# A nanobody interface with RsfS

The target was ribosomal silencing factor RsfS from Porphyromonas.

Target sequence: MKTTTANSKALVDSIVEGIKEKKGKNIVIIDMANVDDSICNYMVIAEGNTPVQVEAIQDSVLDTARIQTGEKPLHSHIGNGEWVAMDYVDVMVHIFVPALREFYNIEQLWADAKQIRLENE

Starting nanobody, numbered sequentially: DVQLVESGGGLVQAGGSLRLSCAASGFISRSDILYWGRQAPGKGREWVSGIVVGTGNTAYASSVKGRFTISRDNAKNTLYLQMNNLKPEDTALYYCARLALIIRYSRGDEFEHWGQGTQVTVSS

Folding the sequences together gives this model.
């Protein structure tokens, strides 16, 4: 079943709210519409300062997205506590501690895609 | 299920060249990143260069830009790193890795798979 871009944007908004609720920082939204053979509409990348905060952000995203959009992820994954991910099919969410975010520098590899960097509050 | 096997390492004099290969098997999505990392003895991992499978976009660490070139042969599912103008500080165990950003393709609990590595030693 194809999910429209409007549905994906509403989900992204809820995810962003969930991240902000637990003081997640440096939120970047990568619009995957310009990526050939993309299998998601958006990738959302953010950071938490510690593994405890990263997990809290994940929990907040899960709660906020479920309450506001009814969506739950197809998969959710906790790495070694420093990197968590949620696969909502149309939206992919990655939350890192700063050291891992800096190491992978995912934004550089998709520099040609539209990227929306949200201001910290 | 993703397996990565590196080859092409060896001993080379400063200023020389080597080409590393990484044979990949298993499922690799077009949204995955394939990358080369390296680790010198007693030091942490360093990201060297990466490529997005589907788009072919590349990125390089500043320490290797202009000297190293990453490429991929889609038909052979093989990742390459051409290393030119090698310096003693390039001495390290070089490994290739697959980073699964779409986690339904990650297999198990890991976002990342990497090989055993191939040693590159650059003598002065």
């Amino acid at each position: 079943m194809k999910t429209t871009t409007a549905n994906s944007k509403a989900l992204v908004d809820s995810i962003v709210e969930g991240i902000k609720e637990k003081k997640g920082k440096n939120i970047v939204i990568i619009d995957m519409a310009n990526v050939d053979d993309s299998i998601c509409n958006y990738m959302v990348i953010a950071e938490g300062n510690t593994p405890v905060q990263v997990e809290a952000i994940q929990d907040s995203v899960l709660d906020t997205a479920r309450i506001q959009t009814g969506e739950k992820p197809l998969h959710s994954h906790i790495g070694n506590g420093e990197w968590v991910a949620m696969d909502y099919v149309d939206v992919m969410v990655h939350i890192f501690v700063p050291a891992l975010r800096e190491f992978y520098n995912i934004e550089q590899l998709w520099a040609d895609a539209k990227q929306i960097r949200l201001e910290n509050e | 299920d993703v397996q990565l096997v590196e080859s092409g390492g060896g001993l080379v004099q400063a200023g020389g060249s080597l080409r590393l290969s990484c044979a990949a098997s298993g499922f690799i999505s077009r949204s995955d990143i394939l990358y080369w990392g390296r680790q010198a003895p007693g030091k942490g991992r360093e990201w060297v260069s990466g490529i997005v499978v589907g788009t072919g976009n590349t990125a390089y660490a500043s320490s290797v830009k202009g000297r190293f070139t990453i490429s991929r042969d889609n038909a052979k599912n093989t990742l390459y790193l051409q290393m030119n103008n090698l310096k003693p500080e390039d001495t390290a165990l070089y490994y290739c890795a697959r980073l699964a950003l779409i986690i339904r393709y990650s297999r198990g609990d890991e976002f990342e798979h990497w090989g055993q590595g191939t040693q590159v030693t650059v003598s002065s």

All structures and changes in binding were predicted by computation, and none was checked by measurement.

## The helical face and the base of CDR3

The first mutant combined Tyr35→Trp in the binder's CDR1 with Gly50→Trp in CDR2. Tyr35 had rested against target Phe103 and Tyr104, while Gly50 grazed target Leu109. The predicted consequence for complex formation was a large loss. No reliable pose emerged, perhaps because two indole rings could not be accommodated, and the starting design remained the parent.

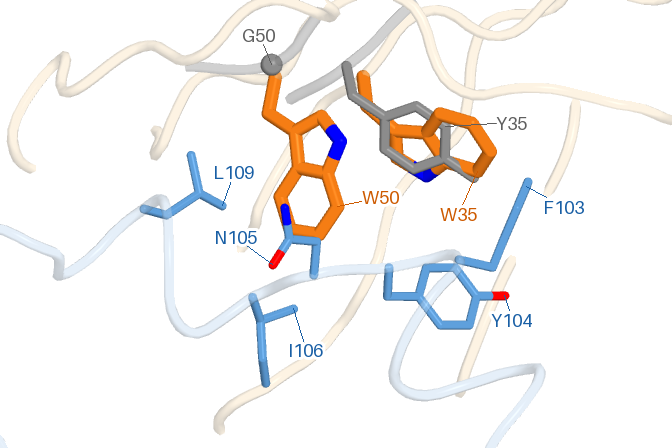
Binder Tyr35→Trp and Gly50→Trp near target Phe103, Tyr104 and Leu109, with old side chains gray, new ones orange and target residues blue. These views use one predicted model apiece and draw its polar contacts as dashes; the description keeps to bonds found in a majority of the models.

In CDR3, Leu99→Tyr and Tyr105→Val replaced a leucine touching target Trp83 and Tyr104 and a tyrosine touching target Ile39. Engineered into the parent, the pair greatly loosened modelled binding. The binder could not be placed with confidence, leaving no contacts to explain the loss.

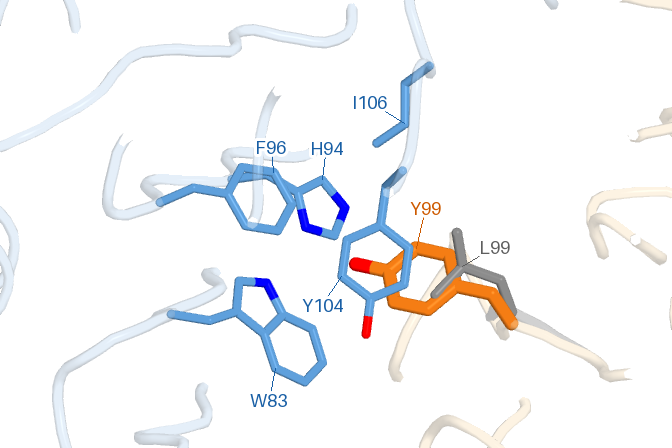
Binder Leu99→Tyr among target Trp83, His94, Tyr104 and Ile106.

## CDR3 along the strands and CDR2 at the helix

Leu101→Met came with Ile103→Pro. Leu101 had contacted target Met43, His94, Ile106 and Trp110, and Ile103 had lain across target His75, Ser76, Ala85, Asp87 and Met92. On this prediction, the substitutions would make binding stronger, and the mutant became the parent. Met101 kept the backbone hydrogen bond to target His94 and reached target Trp83, while Pro103 met target Ala85, Asp87 and His94. Flexible methionine may have fitted better, or proline may have steadied the loop; their effects were not separated.

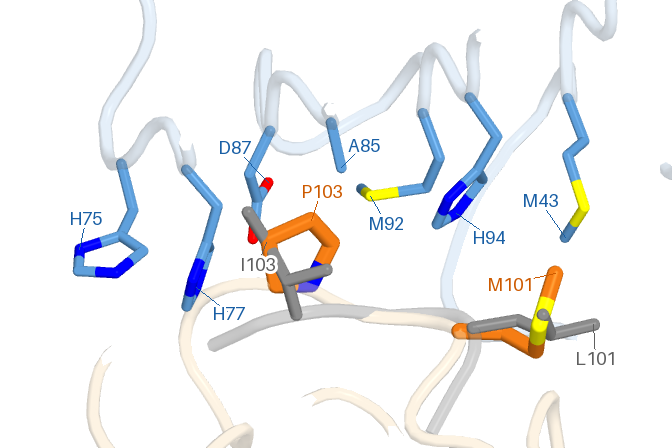
Binder Leu101→Met and Ile103→Pro beside target Met43, Ala85, Asp87 and His94.

Val52→Asn and Glu112→Asp altered a valine lying against target Leu109 and Trp110 and a glutamate hydrogen-bonded to target Tyr104. This mutant was a weaker predicted binder than the parent. Both new residues kept those partners, and Asn52 added a hydrogen bond to the backbone of target Leu109, although binder Pro103 left target His94. The contacts did not clearly explain the decline, but partly burying a polar amide may have been costly.

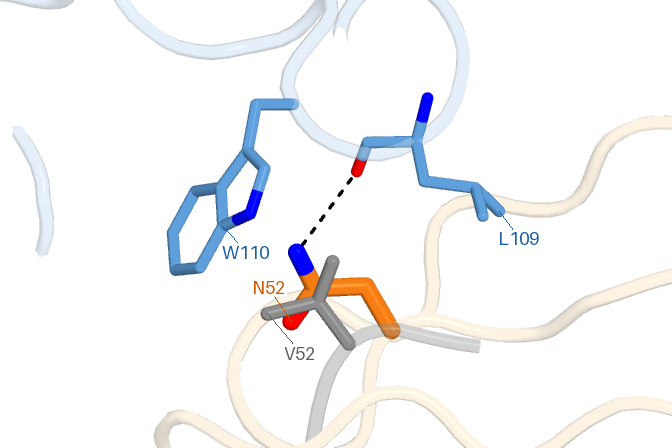
Binder Val52→Asn next to target Leu109 and Trp110.

The next mutant carried Asn57→Gly and Leu99→Asp. Asn57 had hydrogen-bonded to the target backbone at Gln108 and Leu109, and Leu99 had sat against target Trp83 and Tyr104. The computed result was a large loss of binding. The pose shifted, Gly57 lacked those hydrogen bonds, and Asp99 retained only target Trp83. A carboxylate probably suited this aromatic patch poorly, though the missing asparagine could also have mattered.

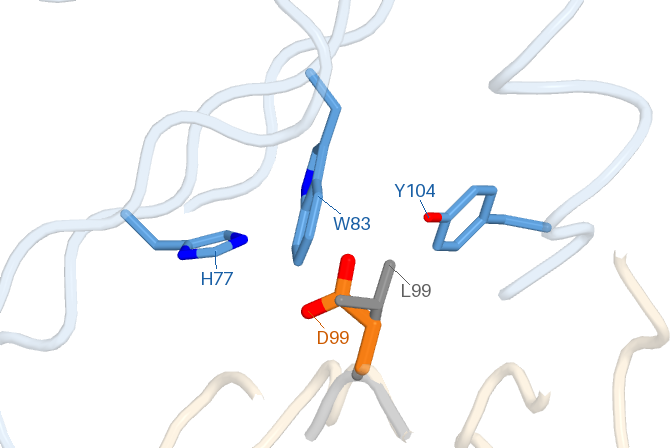
Binder Leu99→Asp near target His77, Trp83 and Tyr104, with the old binder laid onto the new pose.

## CDR1 and the surface around target Met43 and Trp83

Arg30→Ser was paired with Phe111→Leu. Arg30 had touched target Asp37, and Phe111 had covered target His77, Trp83 and Ala85. Built into the parent, the pair tightened predicted binding, and both were carried forward. Ser30 hydrogen-bonded to the backbone of target Asp37, while Leu111 stayed on target His77 and Trp83. A short polar residue may have suited the target loop, or leucine may have settled more easily on the strands.

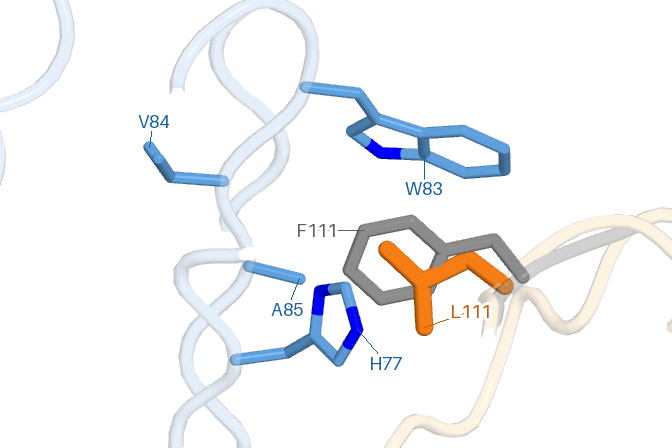
Binder Phe111→Leu beside target His77, Trp83 and Ala85.

Met101→Ser, made alone, shortened a side chain that in this parent touched target Met43, Trp83, His94 and Ile106. By the calculation, it would make binding much weaker. Serine preserved the backbone hydrogen bond to target His94 but none of the packing, suggesting that this position needed nonpolar bulk as well.

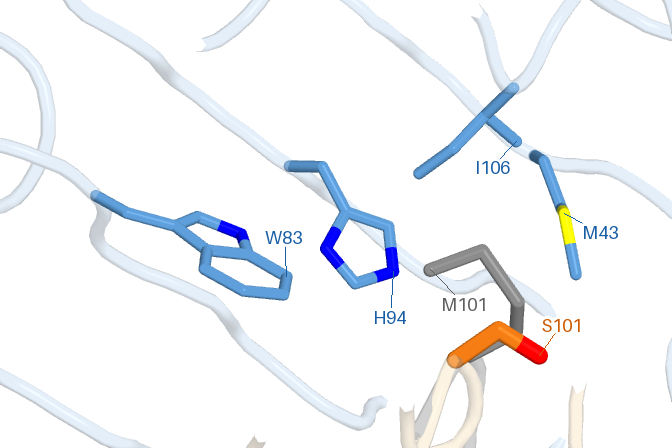
Binder Met101→Ser among target Met43, Trp83, His94 and Ile106.

Ser31→Val changed a residue that had only brushed target Ser38, Ile39, Met43 and Trp110. The mutant was predicted to be a stronger binder than the parent and replaced it. Val31 nestled against target Met32, Ser38, Met43 and Trp110, probably filling a largely hydrophobic recess that serine had left open.

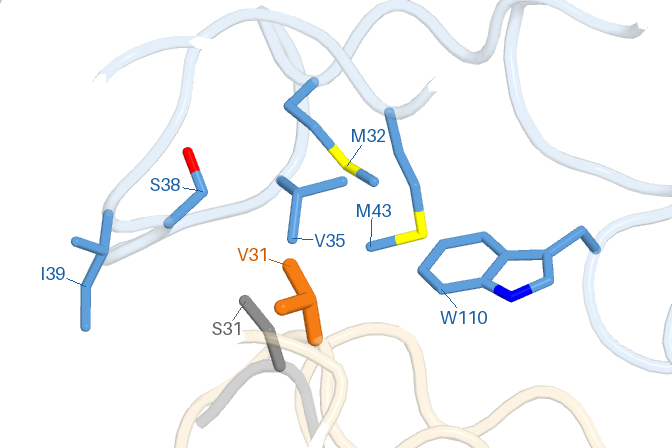
Binder Ser31→Val near target Met32, Ser38, Met43 and Trp110.

Met101→Trp was combined with Glu112→Met. Met101 had lain against target Met43, Trp83 and His94, and Glu112 had hydrogen-bonded to target Tyr104. For complex formation, the prediction was a large loss. No dependable pose was found. Tryptophan may have been too bulky, and methionine could not have reproduced the carboxylate's hydrogen bonding.

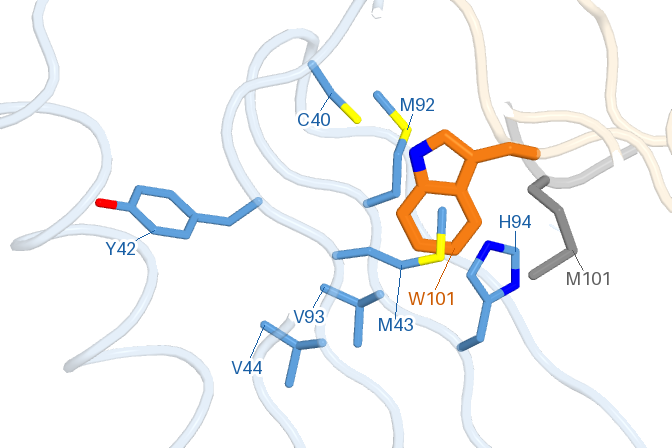
Binder Met101→Trp near target Met43, Met92 and His94, with the mutant laid onto the parent's pose.

## The strand surface and the patch at target Leu109 and Trp110

Ile102→Val and Leu111→Ile changed one residue touching target Met92 and another touching target His77, Trp83 and Ala85. Introduced together, they loosened computed binding. Val102 kept its partner, but Ile111 no longer reached target Ala85, and binder Tyr35 and Pro103 lost target Phe103 and His94, respectively. Small differences in shape may have altered how the binder sat.

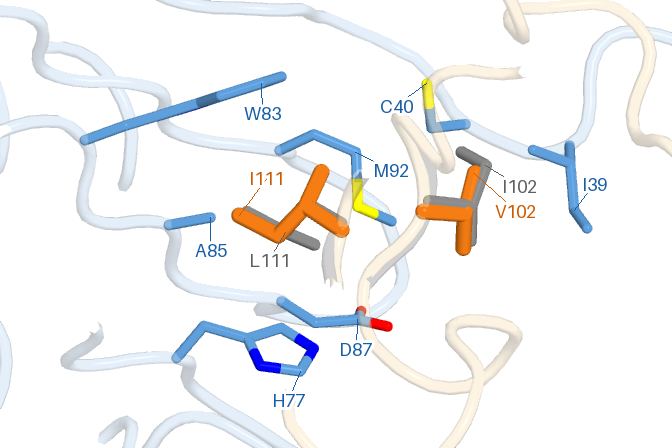
Binder Ile102→Val and Leu111→Ile with target His77, Trp83, Ala85 and Met92.

Ala59→Trp accompanied Met101→Ile. Ala59 had contacted target Gln108 and Leu109, and Met101 had contacted target Met43, Trp83 and His94. As modelled, the pair would make binding much weaker. Trp59 held only target Gln108. Ile101 kept its backbone bond but packed against target Met43 and Trp110, and binder Val31 lost both target methionines. Bulk at 59 or branching near the backbone at 101 may have disturbed the fit.

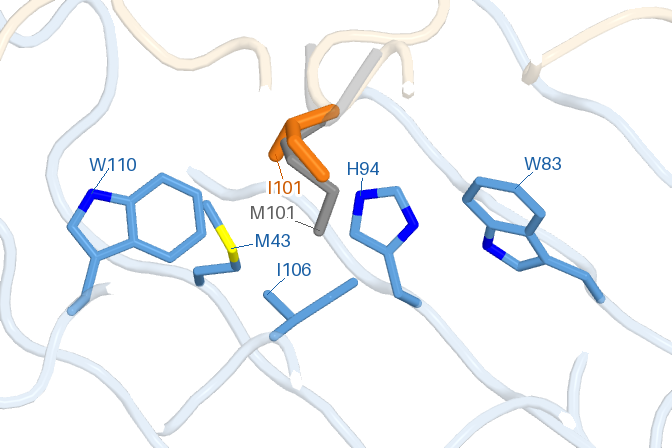
Binder Met101→Ile among target Met43, Trp83, His94 and Trp110.

Val52→Tyr was joined by the reversion Leu111→Phe. Val52 had touched target Leu109 and Trp110, and Leu111 had touched target His77, Trp83 and Ala85. This mutant was expected to bind far more weakly than the parent. Both rings kept those partners, so their own contacts explained little. Binder Val31 lost target Trp110, however, and binder Thr55 traded target Val35 for Asp112, suggesting that the added bulk displaced neighbors.

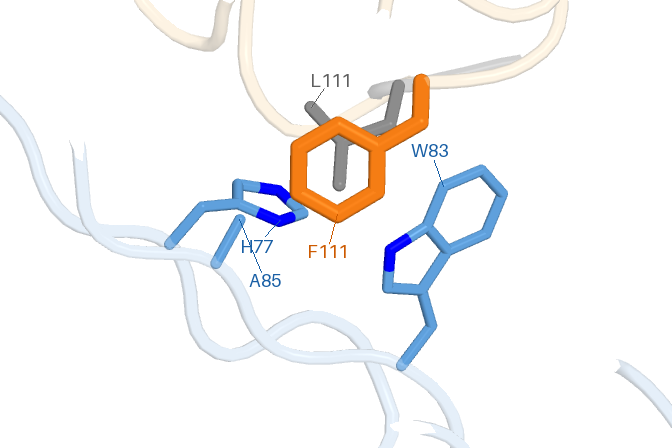
Binder Leu111→Phe against target His77, Trp83 and Ala85.

Val52→Phe changed the same valine, this time with Arg104→Tyr. Arg104 had leaned on target Leu74 and formed a salt bridge with target Asp87. Placed in the parent, the pair loosened predicted binding. Phe52 additionally reached target Met32 and Val35, but binder Val31 again lost target Trp110. Tyr104 kept the backbone hydrogen bond to target Asp87 without the salt bridge. Either the lost charge pairing or crowding by the ring at 52 could have been responsible.

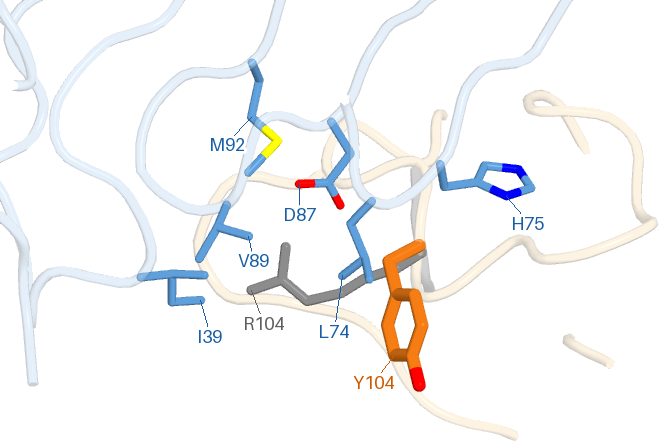
Binder Arg104→Tyr near target Leu74, His75 and Asp87.

## CDR1 at the aromatic helix and the acidic loop

Tyr35→Gln removed the ring that lay against target Phe103 and Tyr104. On this prediction, the substitution would make binding weaker. Gln35 touched only target Tyr104, suggesting that tyrosine's broad face helped span both aromatic residues.

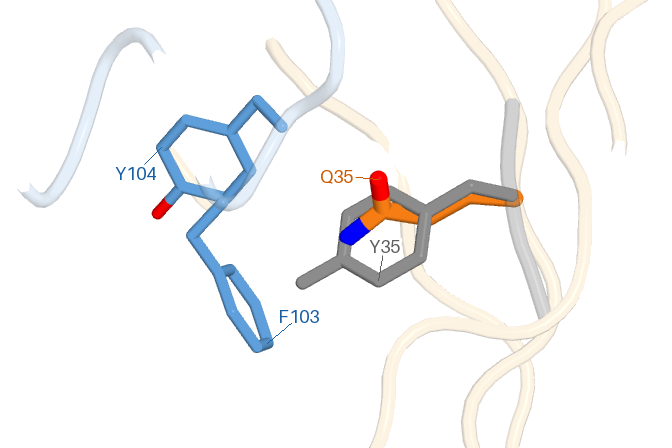
Binder Tyr35→Gln beside target Phe103 and Tyr104.

The reversion Ser30→Arg came with Ile102→Trp. Ser30 had hydrogen-bonded to the target backbone at Asp36, Asp37 and Ser38, and Ile102 had touched target Met92. The mutant was a weaker computed binder than the parent. Arg30 exchanged those bonds for a salt bridge with target Asp36, and Trp102 added target Ile39, while binder Arg104 lost its backbone bond to target Asp87. The new contacts apparently did not make up for those lost.

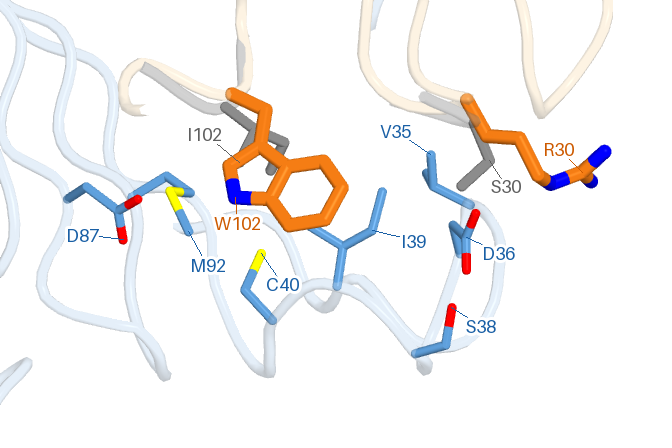
Binder Ser30→Arg and Ile102→Trp near target Asp36, Ser38, Ile39 and Met92.

## The whole interface

The best design carried Arg30→Ser, Ser31→Val, Leu101→Met, Ile103→Pro and Phe111→Leu. It had a confidently modelled interface and was predicted to bind far better than the starting nanobody.

Final sequence: DVQLVESGGGLVQAGGSLRLSCAASGFISSVDILYWGRQAPGKGREWVSGIVVGTGNTAYASSVKGRFTISRDNAKNTLYLQMNNLKPEDTALYYCARLAMIPRYSRGDELEHWGQGTQVTVSS

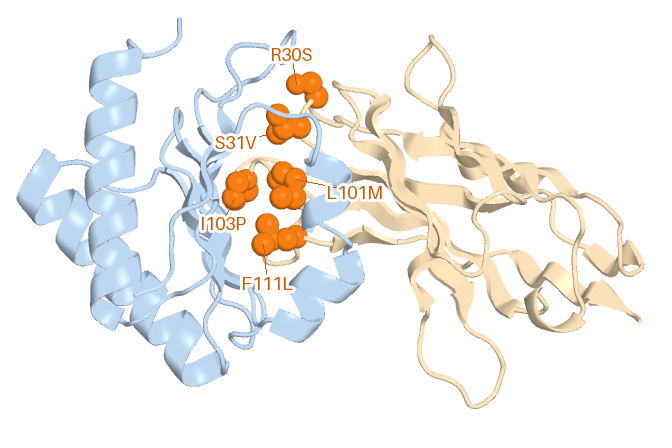
The final complex, with the target pale blue, the binder pale orange and side chains that differ from the start as orange spheres.

The predictions favored medium-sized nonpolar side chains on this target's hydrophobic surface. Single substitutions gave the clearest evidence, supporting binder Met101 against target Met43, Trp83 and His94, and binder Val31 against target Met32, Met43 and Trp110. They also supported the aromatic binder Tyr35 across target Phe103 and Tyr104.

Paired substitutions pointed less firmly to compact nonpolar residues at binder Val52, Ala59, Leu99, Ile102, Pro103 and Leu111. Around these, the favored design had binder Ser30 and Asn57 hydrogen-bonded to the target backbone, Arg104 paired with target Asp87, and Glu112 bonded to target Tyr104.

The predictions argued against putting polar or charged residues at the binder's nonpolar packing positions, and against enlarging side chains merely to add contacts. Every mutant that introduced an aromatic ring lost predicted binding, although each also carried a second substitution.